# Tuning a minibinder against a stonustoxin subunit beta-like protein

The target is a stonustoxin subunit beta-like protein from Euacanthomorphacea, possibly a single domain of it.

Target sequence: KKKQNYRSQQFLFIPHVTNPSIHPAISSDFGFYLNVLIFSSCDELCVCSLSGCLVSEEGCASLASALTSNPSHLKELDLSYNHPGDSGVKLLWAGLKDPHWRLEALRVEPAGVQFLTPGLRKYSCQLTIDTNTVSRNLKLSEDNRKVTCVKELQSYPDHPDRFDYWYQLLCRTGLTGRCYWEVEWRGEVYISVSYRRIRRKGDSRDCWFGYNDHSWSLRCSDDVGYSVSHNNIVTRLSSSSVSNRVSVYVDCPAGILSFYRVSSDSLILLHTFNTKFTEPLIPGFGFWFSSGSSVFLC

Starting binder: MDRERDERQIRRLQSELSAEVREFFTRNFDTSEPPEIRPGYPLDGDIVTLPFEVIVGNRAYHVTRKRRLPR

Co-folded model of the target and the binder:
């Protein structure tokens, strides 16, 4: 058979990342399921991504056994965001050194038992507000987990990273992988992600989340509901209800940014941006001069 | 000066300037819907830079106007 290049190679991707309601059927026989898939397609399958597919140590051992029994044309295997365990990792590393395997690239990190949990919450990230960025119109609670837009100016020191006109802040950590977070909000708020390079000083749209090509934003309002913005394009969203809890999911390498409203622990998709992210994404919050509005990091 | 008095003066300026901003965008943009105008309220000293968000269709614009607060 003719060898195909990467663009024409067959891929196995499990689609749960872009739709949290769809997960592969995972049973105690997940490794058996993988054997059937690999055996059925071994001559043409070169790249397999099982990233975030609830693969356990037992599943990893079954996969290693399948590759030993039928060294396929598989060249790349992505098991990131699963739980292969120490023994599973050792088996796969040993297989990379086996001349009978065709496998050239193996990804197993990030890994951990938390990735055996269904749904997007397994990707939860703890956010920390970067207090050097916080506008003086925004008051932080003692534990820095609640932000309130206030009329009384706070006495934060001057800092080159501080927003000095727009009522905004950034979190500290730049995100490069899969991350999920939830916030509770009141009034009118903007739940955003941004490149770190976003302008901090002055009244330019280059500073305001969603009004430039450095940032993406979800507006949440008790009065008018939801809208999203990027590069000063505003899209008004239809939703059957407004809840005071929303969540964000990013998959930075995949170029996915999704916003959800959270109702009784269920995620209802509001909007997905699908684009190429060229820098780490940093969570942020904004307020359109809306005294009394607040965000709480859940 | 009295912050409550300043706030009332800023709200009056917002109302007057919102009408000017609406007229400018209505006159200069071909739109089937009236522009949405959303004034902001930052205050720093005796000079106020009043921001306005103007949405025309699905595009957003920021406009600012500087005014000195009356004494």
């Amino acid at each position: 058979k003719k060898k195909q290049n990467y663009r024409s190679q067959q891929f196995l991707f499990i689609p749960h990342v872009t739709n949290p309601s769809i997960h592969p059927a995972i049973s105690s026989d997940f490794g058996f399921y993988l054997n059937v898939l690999i055996f059925s397609s071994c001559d043409e399958l070169c790249v397999c991504s099982l990233s975030g597919c609830l693969v356990s140590e037992e599943g990893c051992a079954s996969l290693a056994s399948a590759l030993t029994s039928n060294p396929s044309h598989l060249k790349e295997l992505d098991l990131s965001y699963n739980h292969p365990g120490d023994s599973g990792v050792k088996l796969l590393w040993a297989g990379l050194k086996d001349p009978h395997w065709r496998l050239e690239a193996l990804r197993v990190e990030p890994a951990g038992v938390q990735f055996l949990t269904p749904g997007l919450r397994k990707y939860s990230c703890q956010l920390t507000i970067d207090t050097n960025t916080v506008s003086r119109n925004l008051k932080l609670s003692e534990d820095n987990r609640k932000v309130t837009c206030v009329k009384e100016l706070q006495s934060y020191p001057d800092h080159p990273d501080r927003f000095d006109y727009w009522y905004q802040l950034l979190c500290r950590t730049g995100l490069t992988g899969r991350c999920y977070w939830e916030v509770e909000w009141r009034g009118e708020v903007y739940i955003s992600v941004s490149y770190r390079r976003i302008r901090r000083k002055g009244d330019s749209r280059d500073c305001w989340f969603g009004y430039n090509d450095h940032s993406w934003s979800l507006r949440c309002s008790d009065d008018v509901g939801y809208s999203v913005s990027h590069n000063n394009i505003v899209t008004r969203l239809s939703s059957s209800s407004v809840s005071n809890r929303v969540s964000v999911y990013v998959d930075c390498p995949a170029g996915i940014l999704s916003f959800y409203r959270v109702s009784s622990d269920s995620l209802i998709l509001l909007h997905t941006f699908n684009t190429k992210f060229t820098e780490p994404l940093i969570p942020g919050f904004g307020f359109w001069f809306s005294s009394g509005s607040s965000v709480f990091l859940c | 000066m009295d912050r409550e008095r300043d706030e009332r003066q800023i709200r009056r300026l917002q109302s007057e300037l919102s009408a000017e901003v609406r007229e400018f965008f209505t006159r200069n943009f071909d739109t089937s819907e009236p522009p949405e105008i959303r004034p902001g309220y930052p205050l720093d000293g005796d000079i106020v830079t009043l921001p306005f968000e103007v949405i025309v269709g699905n595009r957003a614009y920021h406009v600012t106007r500087k005014r000195r607060l009356p004494r």

All structures and binding effects described here are computed rather than measured.

## 1. E53Q

Binder E53, on strand 3, hydrogen-bonds to target Y211 and lies against the rings of Y211 and W288. With glutamine in its place, predicted binding drops.

The mutant cannot be placed on the target with confidence. Glutamine keeps the length of glutamate but changes its hydrogen-bonding pattern, and a polar amide may be a poor match for this aromatic patch. The starting design remains the current lead.

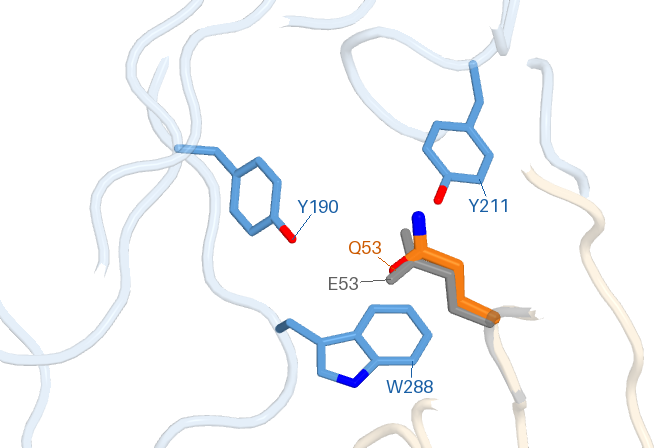
E53Q is overlaid on the earlier pose, with the old side chain in gray, the new one in orange and target Y190, Y211 and W288 in blue. Throughout, dashed lines are the polar contacts of just the one model drawn; the description keeps to bonds found in a majority of the models.

## 2. T49S, I55Q and R59M

On binder strand 3, T49 makes no lasting contact and I55 only grazes target R236. Binder R59, on strand 4, sits near another positive charge, target R205. In this triple mutant, recognition of the target is predicted to be poorer.

No reliable pose emerges, and the replacements are dropped. Losing isoleucine, which favors strands, may loosen the binder's sheet, but no single replacement can be blamed.

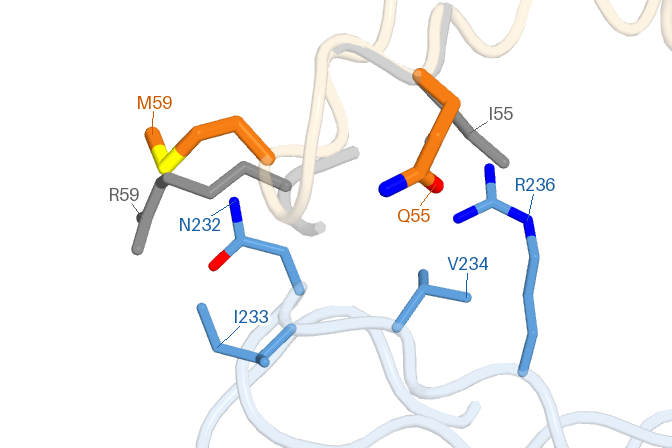
R59M and I55Q are overlaid on the earlier pose beside target N232, I233, V234 and R236.

## 3. A60N

Binder A60, on strand 4, rests against target Y211 while its backbone hydrogen-bonds to target N232. Mutant A60N has lower computed affinity than the current lead.

Its binding geometry is uncertain. A larger, polar side chain probably fits badly where the two backbones come so close, and alanine stays.

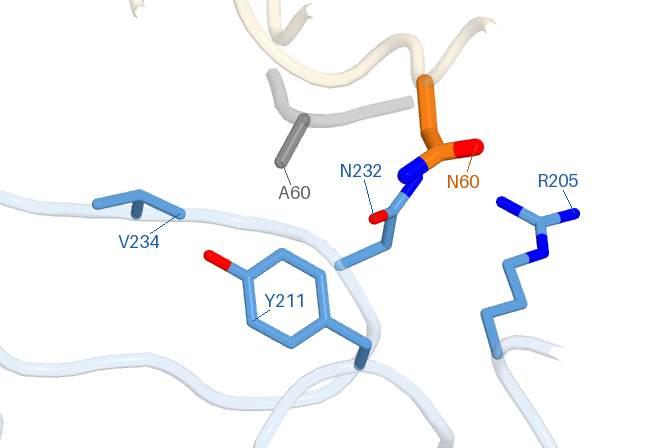
A60N is shown with target R205, Y211, N232 and V234.

## 4. E53M

Methionine now replaces binder E53, the glutamate that touches target W288 and hydrogen-bonds to Y211. Adding E53M should make binding tighter.

M53 nestles against target W208 and W288. Meanwhile, binder R38 gains a salt bridge to target D223 and gives up its hydrogen bond to Y190 and its packing against W288. A flexible, nonpolar side chain plausibly suits the tryptophans better than either glutamate or glutamine. This mutant becomes the current lead.

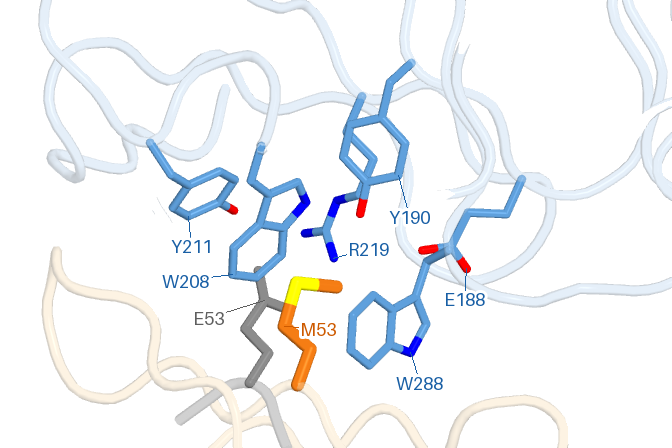
E53M is shown among target Y190, W208, Y211 and W288.

## 5. N58W

Binder N58 lies in a loop, touching target I233 and pairing backbone to backbone with V234. With tryptophan here, modelled binding falls sharply.

The model settles on no dependable pose. Asparagine readily adopts turn conformations, so a bulky indole may distort the loop or crowd the backbone pairing. N58 is kept.

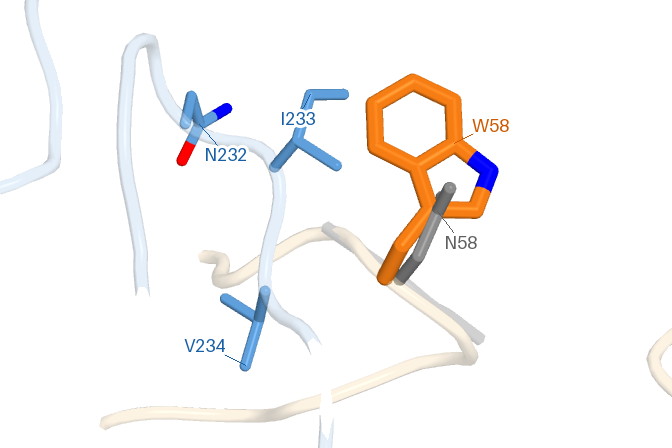
N58W is overlaid on the earlier pose near target N232, I233 and V234.

## 6. A60Q

In the current lead, binder A60 still leans on target Y211. In the A60Q mutant, recognition is expected to be poorer.

Its contacts cannot be assigned with confidence. Glutamine reaches farther than asparagine yet also loses to alanine, which suggests that space is limited. The replacement is discarded.

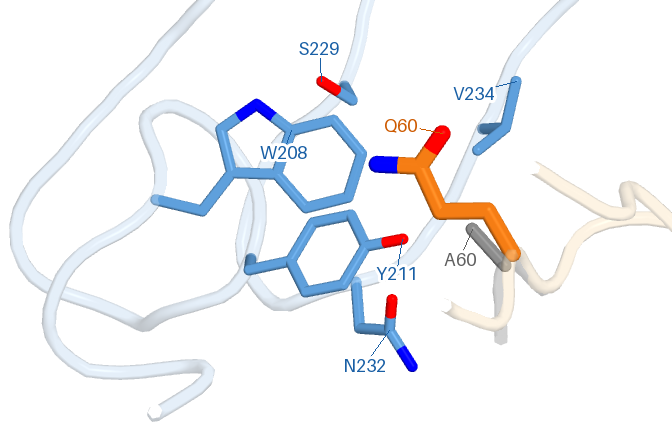
A60Q is shown with target W208, Y211, S229, N232 and V234.

## 7. S15R, A19P and R59Q

Binder S15 and A19, in helix 1, have no consistent target contact, while R59 just brushes target N232 and I233. The mutant's predicted affinity is far lower than the current lead's.

No convincing complex is found, and none of these replacements is kept. Proline inside a helix removes a backbone hydrogen bond, making A19P a reasonable suspect, although it is not tested alone.

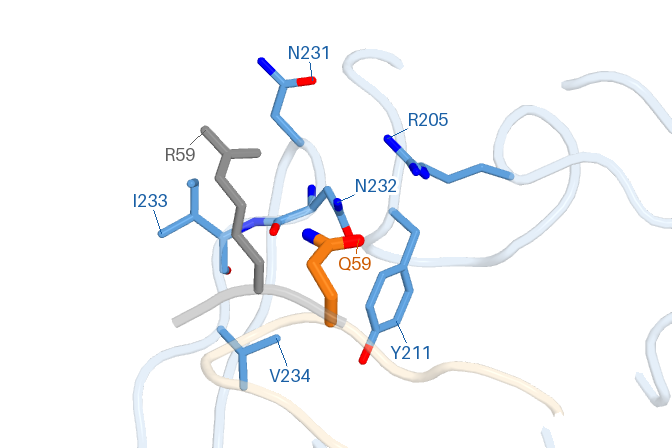
R59Q is overlaid on the earlier pose near target R205, N232, I233 and V234.

## 8. L43E, N58V and A60V

Binder L43, on strand 2, contacts target Y165 and F289. Binder N58 meets target I233 and V234, and binder A60 meets target Y211. Together, these replacements should make binding much weaker.

The pose is unresolved, and any of them could contribute. Glutamate brings charge to an aromatic surface, while branched valine may strain the loop at 58 or crowd position 60. The current lead stands.

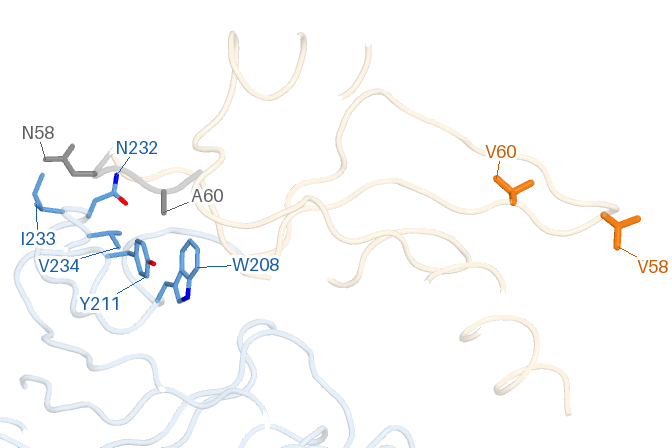
N58V and A60V are overlaid on the earlier pose with target W208, Y211, N232, I233 and V234.

## 9. P42K

Binder P42, on strand 2, has no stable contact with the target. When lysine replaces it, predicted binding rises sharply.

K42 hydrogen-bonds to target N137 and lies along Y165. Binder R38 regains its packing against target W288, while binder Y41 and L43 lose theirs against target K151 and Y165, respectively. Lysine probably suits these target loops because its hydrocarbon stem can cover a ring while its amine reaches a polar partner. P42K joins E53M in the current lead.

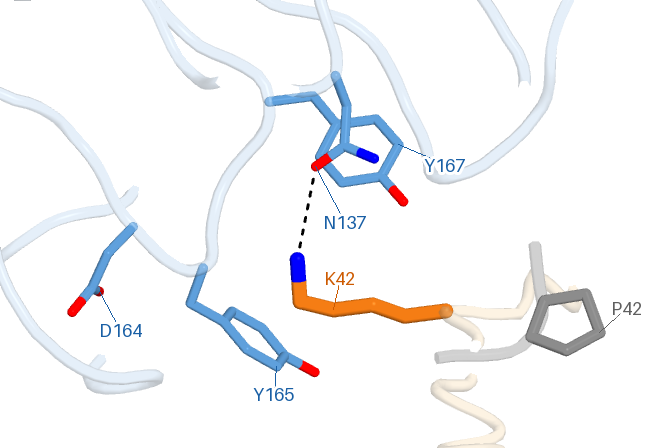
P42K is shown with target N137, D164, Y165 and Y167.

## 10. R59Q, T64P and P70K

On binder strand 4, R59 skims target N232, I233 and V234, and T64 skims target Y165. Binder P70, in a loop, makes no persistent contact. In this mutant, recognition is predicted to be better.

Q59 hydrogen-bonds to both the side chain and backbone of target N232. P64 only grazes target Y165 and D203, and K70 finds no steady partner. Elsewhere, the backbone of binder Y41 bonds to target Y167, and binder K42 gains packing against target Y167 and F289.

The contacts point to Q59, a neutral amide that can pair with asparagine, though its effect is not isolated. Its presence in mutant 7 also suggests that the helix replacements caused that loss. R59Q, T64P and P70K are all carried forward.

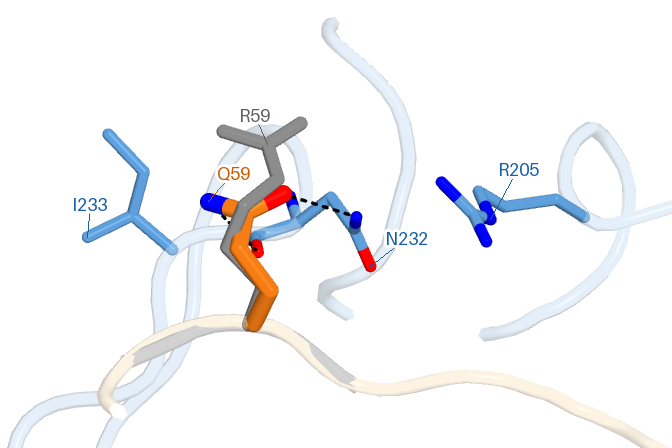
R59Q is shown with target R205, N232 and I233.

## 11. A60H

Histidine replaces binder A60, whose methyl group sits against target Y211. Computed affinity for A60H is far lower than for the current lead.

H60 hydrogen-bonds to target Y211 and presses against Y211 and V234. However, binder E36 loses its salt bridge to target R219, and backbone hydrogen bonds from binder R38 to target W288 and from binder Y41 to target Y167 disappear. The ring may wedge the binder out of position, so it is not kept.

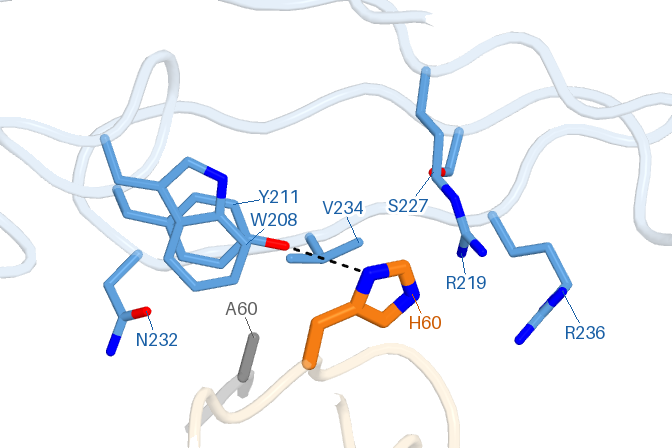
A60H is shown among target W208, Y211, R219, N232 and V234.

## 12. A60E

The same binder alanine, beside target Y211, now becomes glutamate. Adding A60E should weaken binding greatly.

E60 touches and hydrogen-bonds to target Y211 and makes a backbone hydrogen bond with N232, while binder H62 gains a bond to the backbone of target D203. Yet binder E36, R38 and Y41 lose the same interactions as with histidine. Matching losses from such different side chains suggest that size is the problem, and alanine is retained.

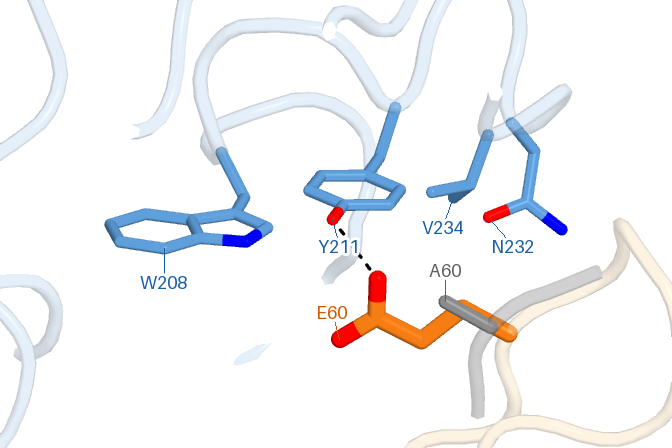
A60E is shown with target W208, Y211, N232 and V234.

## 13. H62L

Binder H62, on strand 4, hydrogen-bonds to target Y165 and fits among Y165, W166, D203 and W208. With leucine there, modelled binding drops steeply.

L62 keeps only the contact with target W166. Binder Y41 loses its backbone bonds to target Y167 and F289, and binder K42 parts from Y167. New contacts from binder G57 to target R236 and binder N58 to target I233 do not compensate. This partly polar site seems to need a flat ring that can also hydrogen-bond, so histidine stays.

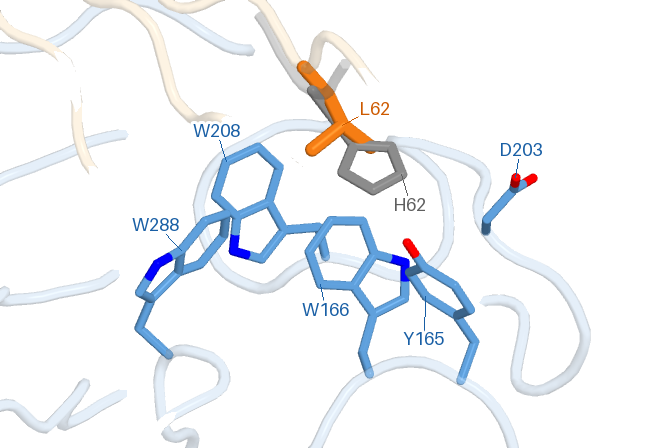
H62L is shown with target Y165, W166, D203, W208 and W288.

## 14. E7D

Binder E7, in helix 1, forms a salt bridge with target K151. Mutant E7D has about the same predicted affinity as the current lead.

D7 preserves the bridge, presumably because the flexible lysine can follow a shorter acid. The current lead keeps E7.

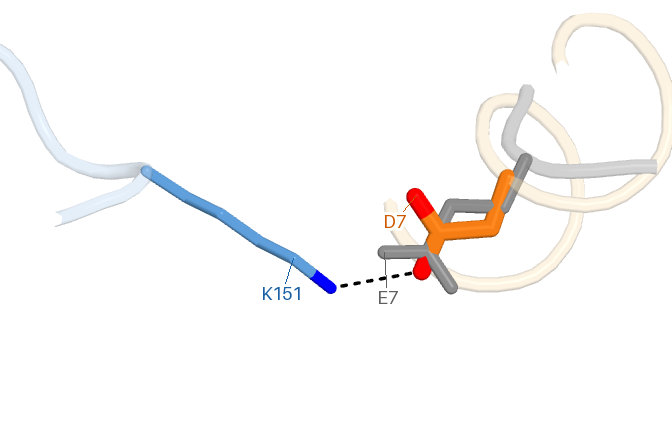
E7D is shown with target K151.

## 15. K42W

Binder K42 hydrogen-bonds to target N137 and lies against Y165, Y167 and F289. Introducing tryptophan here should make binding weaker.

W42 still touches target Y165 and F289, but not N137 or Y167. Binder Y41 loses its backbone bond to target Y167 and binder H62 its contact with target D203, although binder N58 gains packing against target I233. Aromatic bulk apparently cannot substitute for lysine's slender reach and polar tip, and K42 remains.

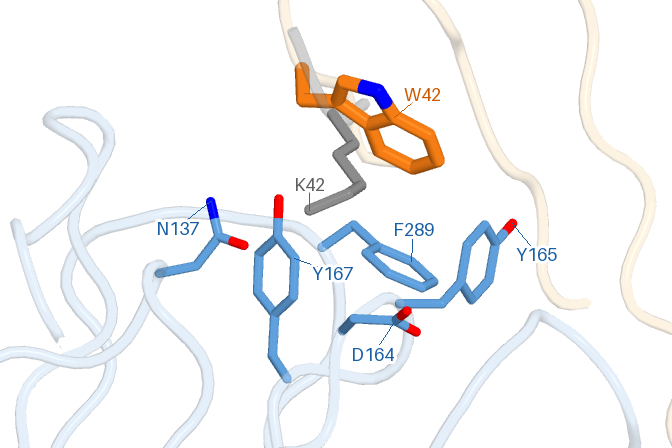
K42W is shown with target N137, D164, Y165, Y167 and F289.

## What this target wants from a binder

The best design is mutant 10, which carries P42K, E53M, R59Q, T64P and P70K. Its interface is modelled with confidence, and its predicted binding is far better than the starting design's.

Final sequence: MDRERDERQIRRLQSELSAEVREFFTRNFDTSEPPEIRPGYKLDGDIVTLPFMVIVGNQAYHVPRKRRLKR

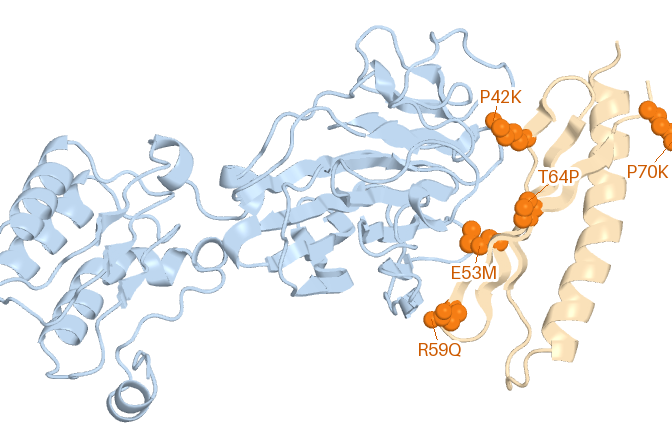
The final complex shows the target in pale blue and the binder in pale orange, with side chains that differ from the start as orange spheres.

The predictions favor a binder whose strands fit closely against the target's aromatic loops. Binder position 53 does best with flexible, nonpolar methionine against target W208 and W288. Position 42 prefers lysine, which lies across target Y165, Y167 and F289 and reaches N137. Position 62 favors histidine, combining ring packing with a hydrogen bond to target Y165, and position 60 favors small alanine against target Y211. Glutamine at 59 probably helps by bonding to target N232.

Around these contacts, binder E7, E36 and R38 form salt bridges with target K151, R219 and E188, respectively, and either acid serves at position 7. Backbone hydrogen bonds tie binder R38, P39 and Y41 to target W288, F289 and Y167, and binder N58 to target V234.

The predictions disfavor larger side chains at binder position 60, glutamine at 53, tryptophan at 42 or 58, leucine at 62 and, less certainly, proline within helix 1. They favor new contacts that leave the rest of the interface largely seated, since a local hydrogen bond can come at the cost of interactions farther away.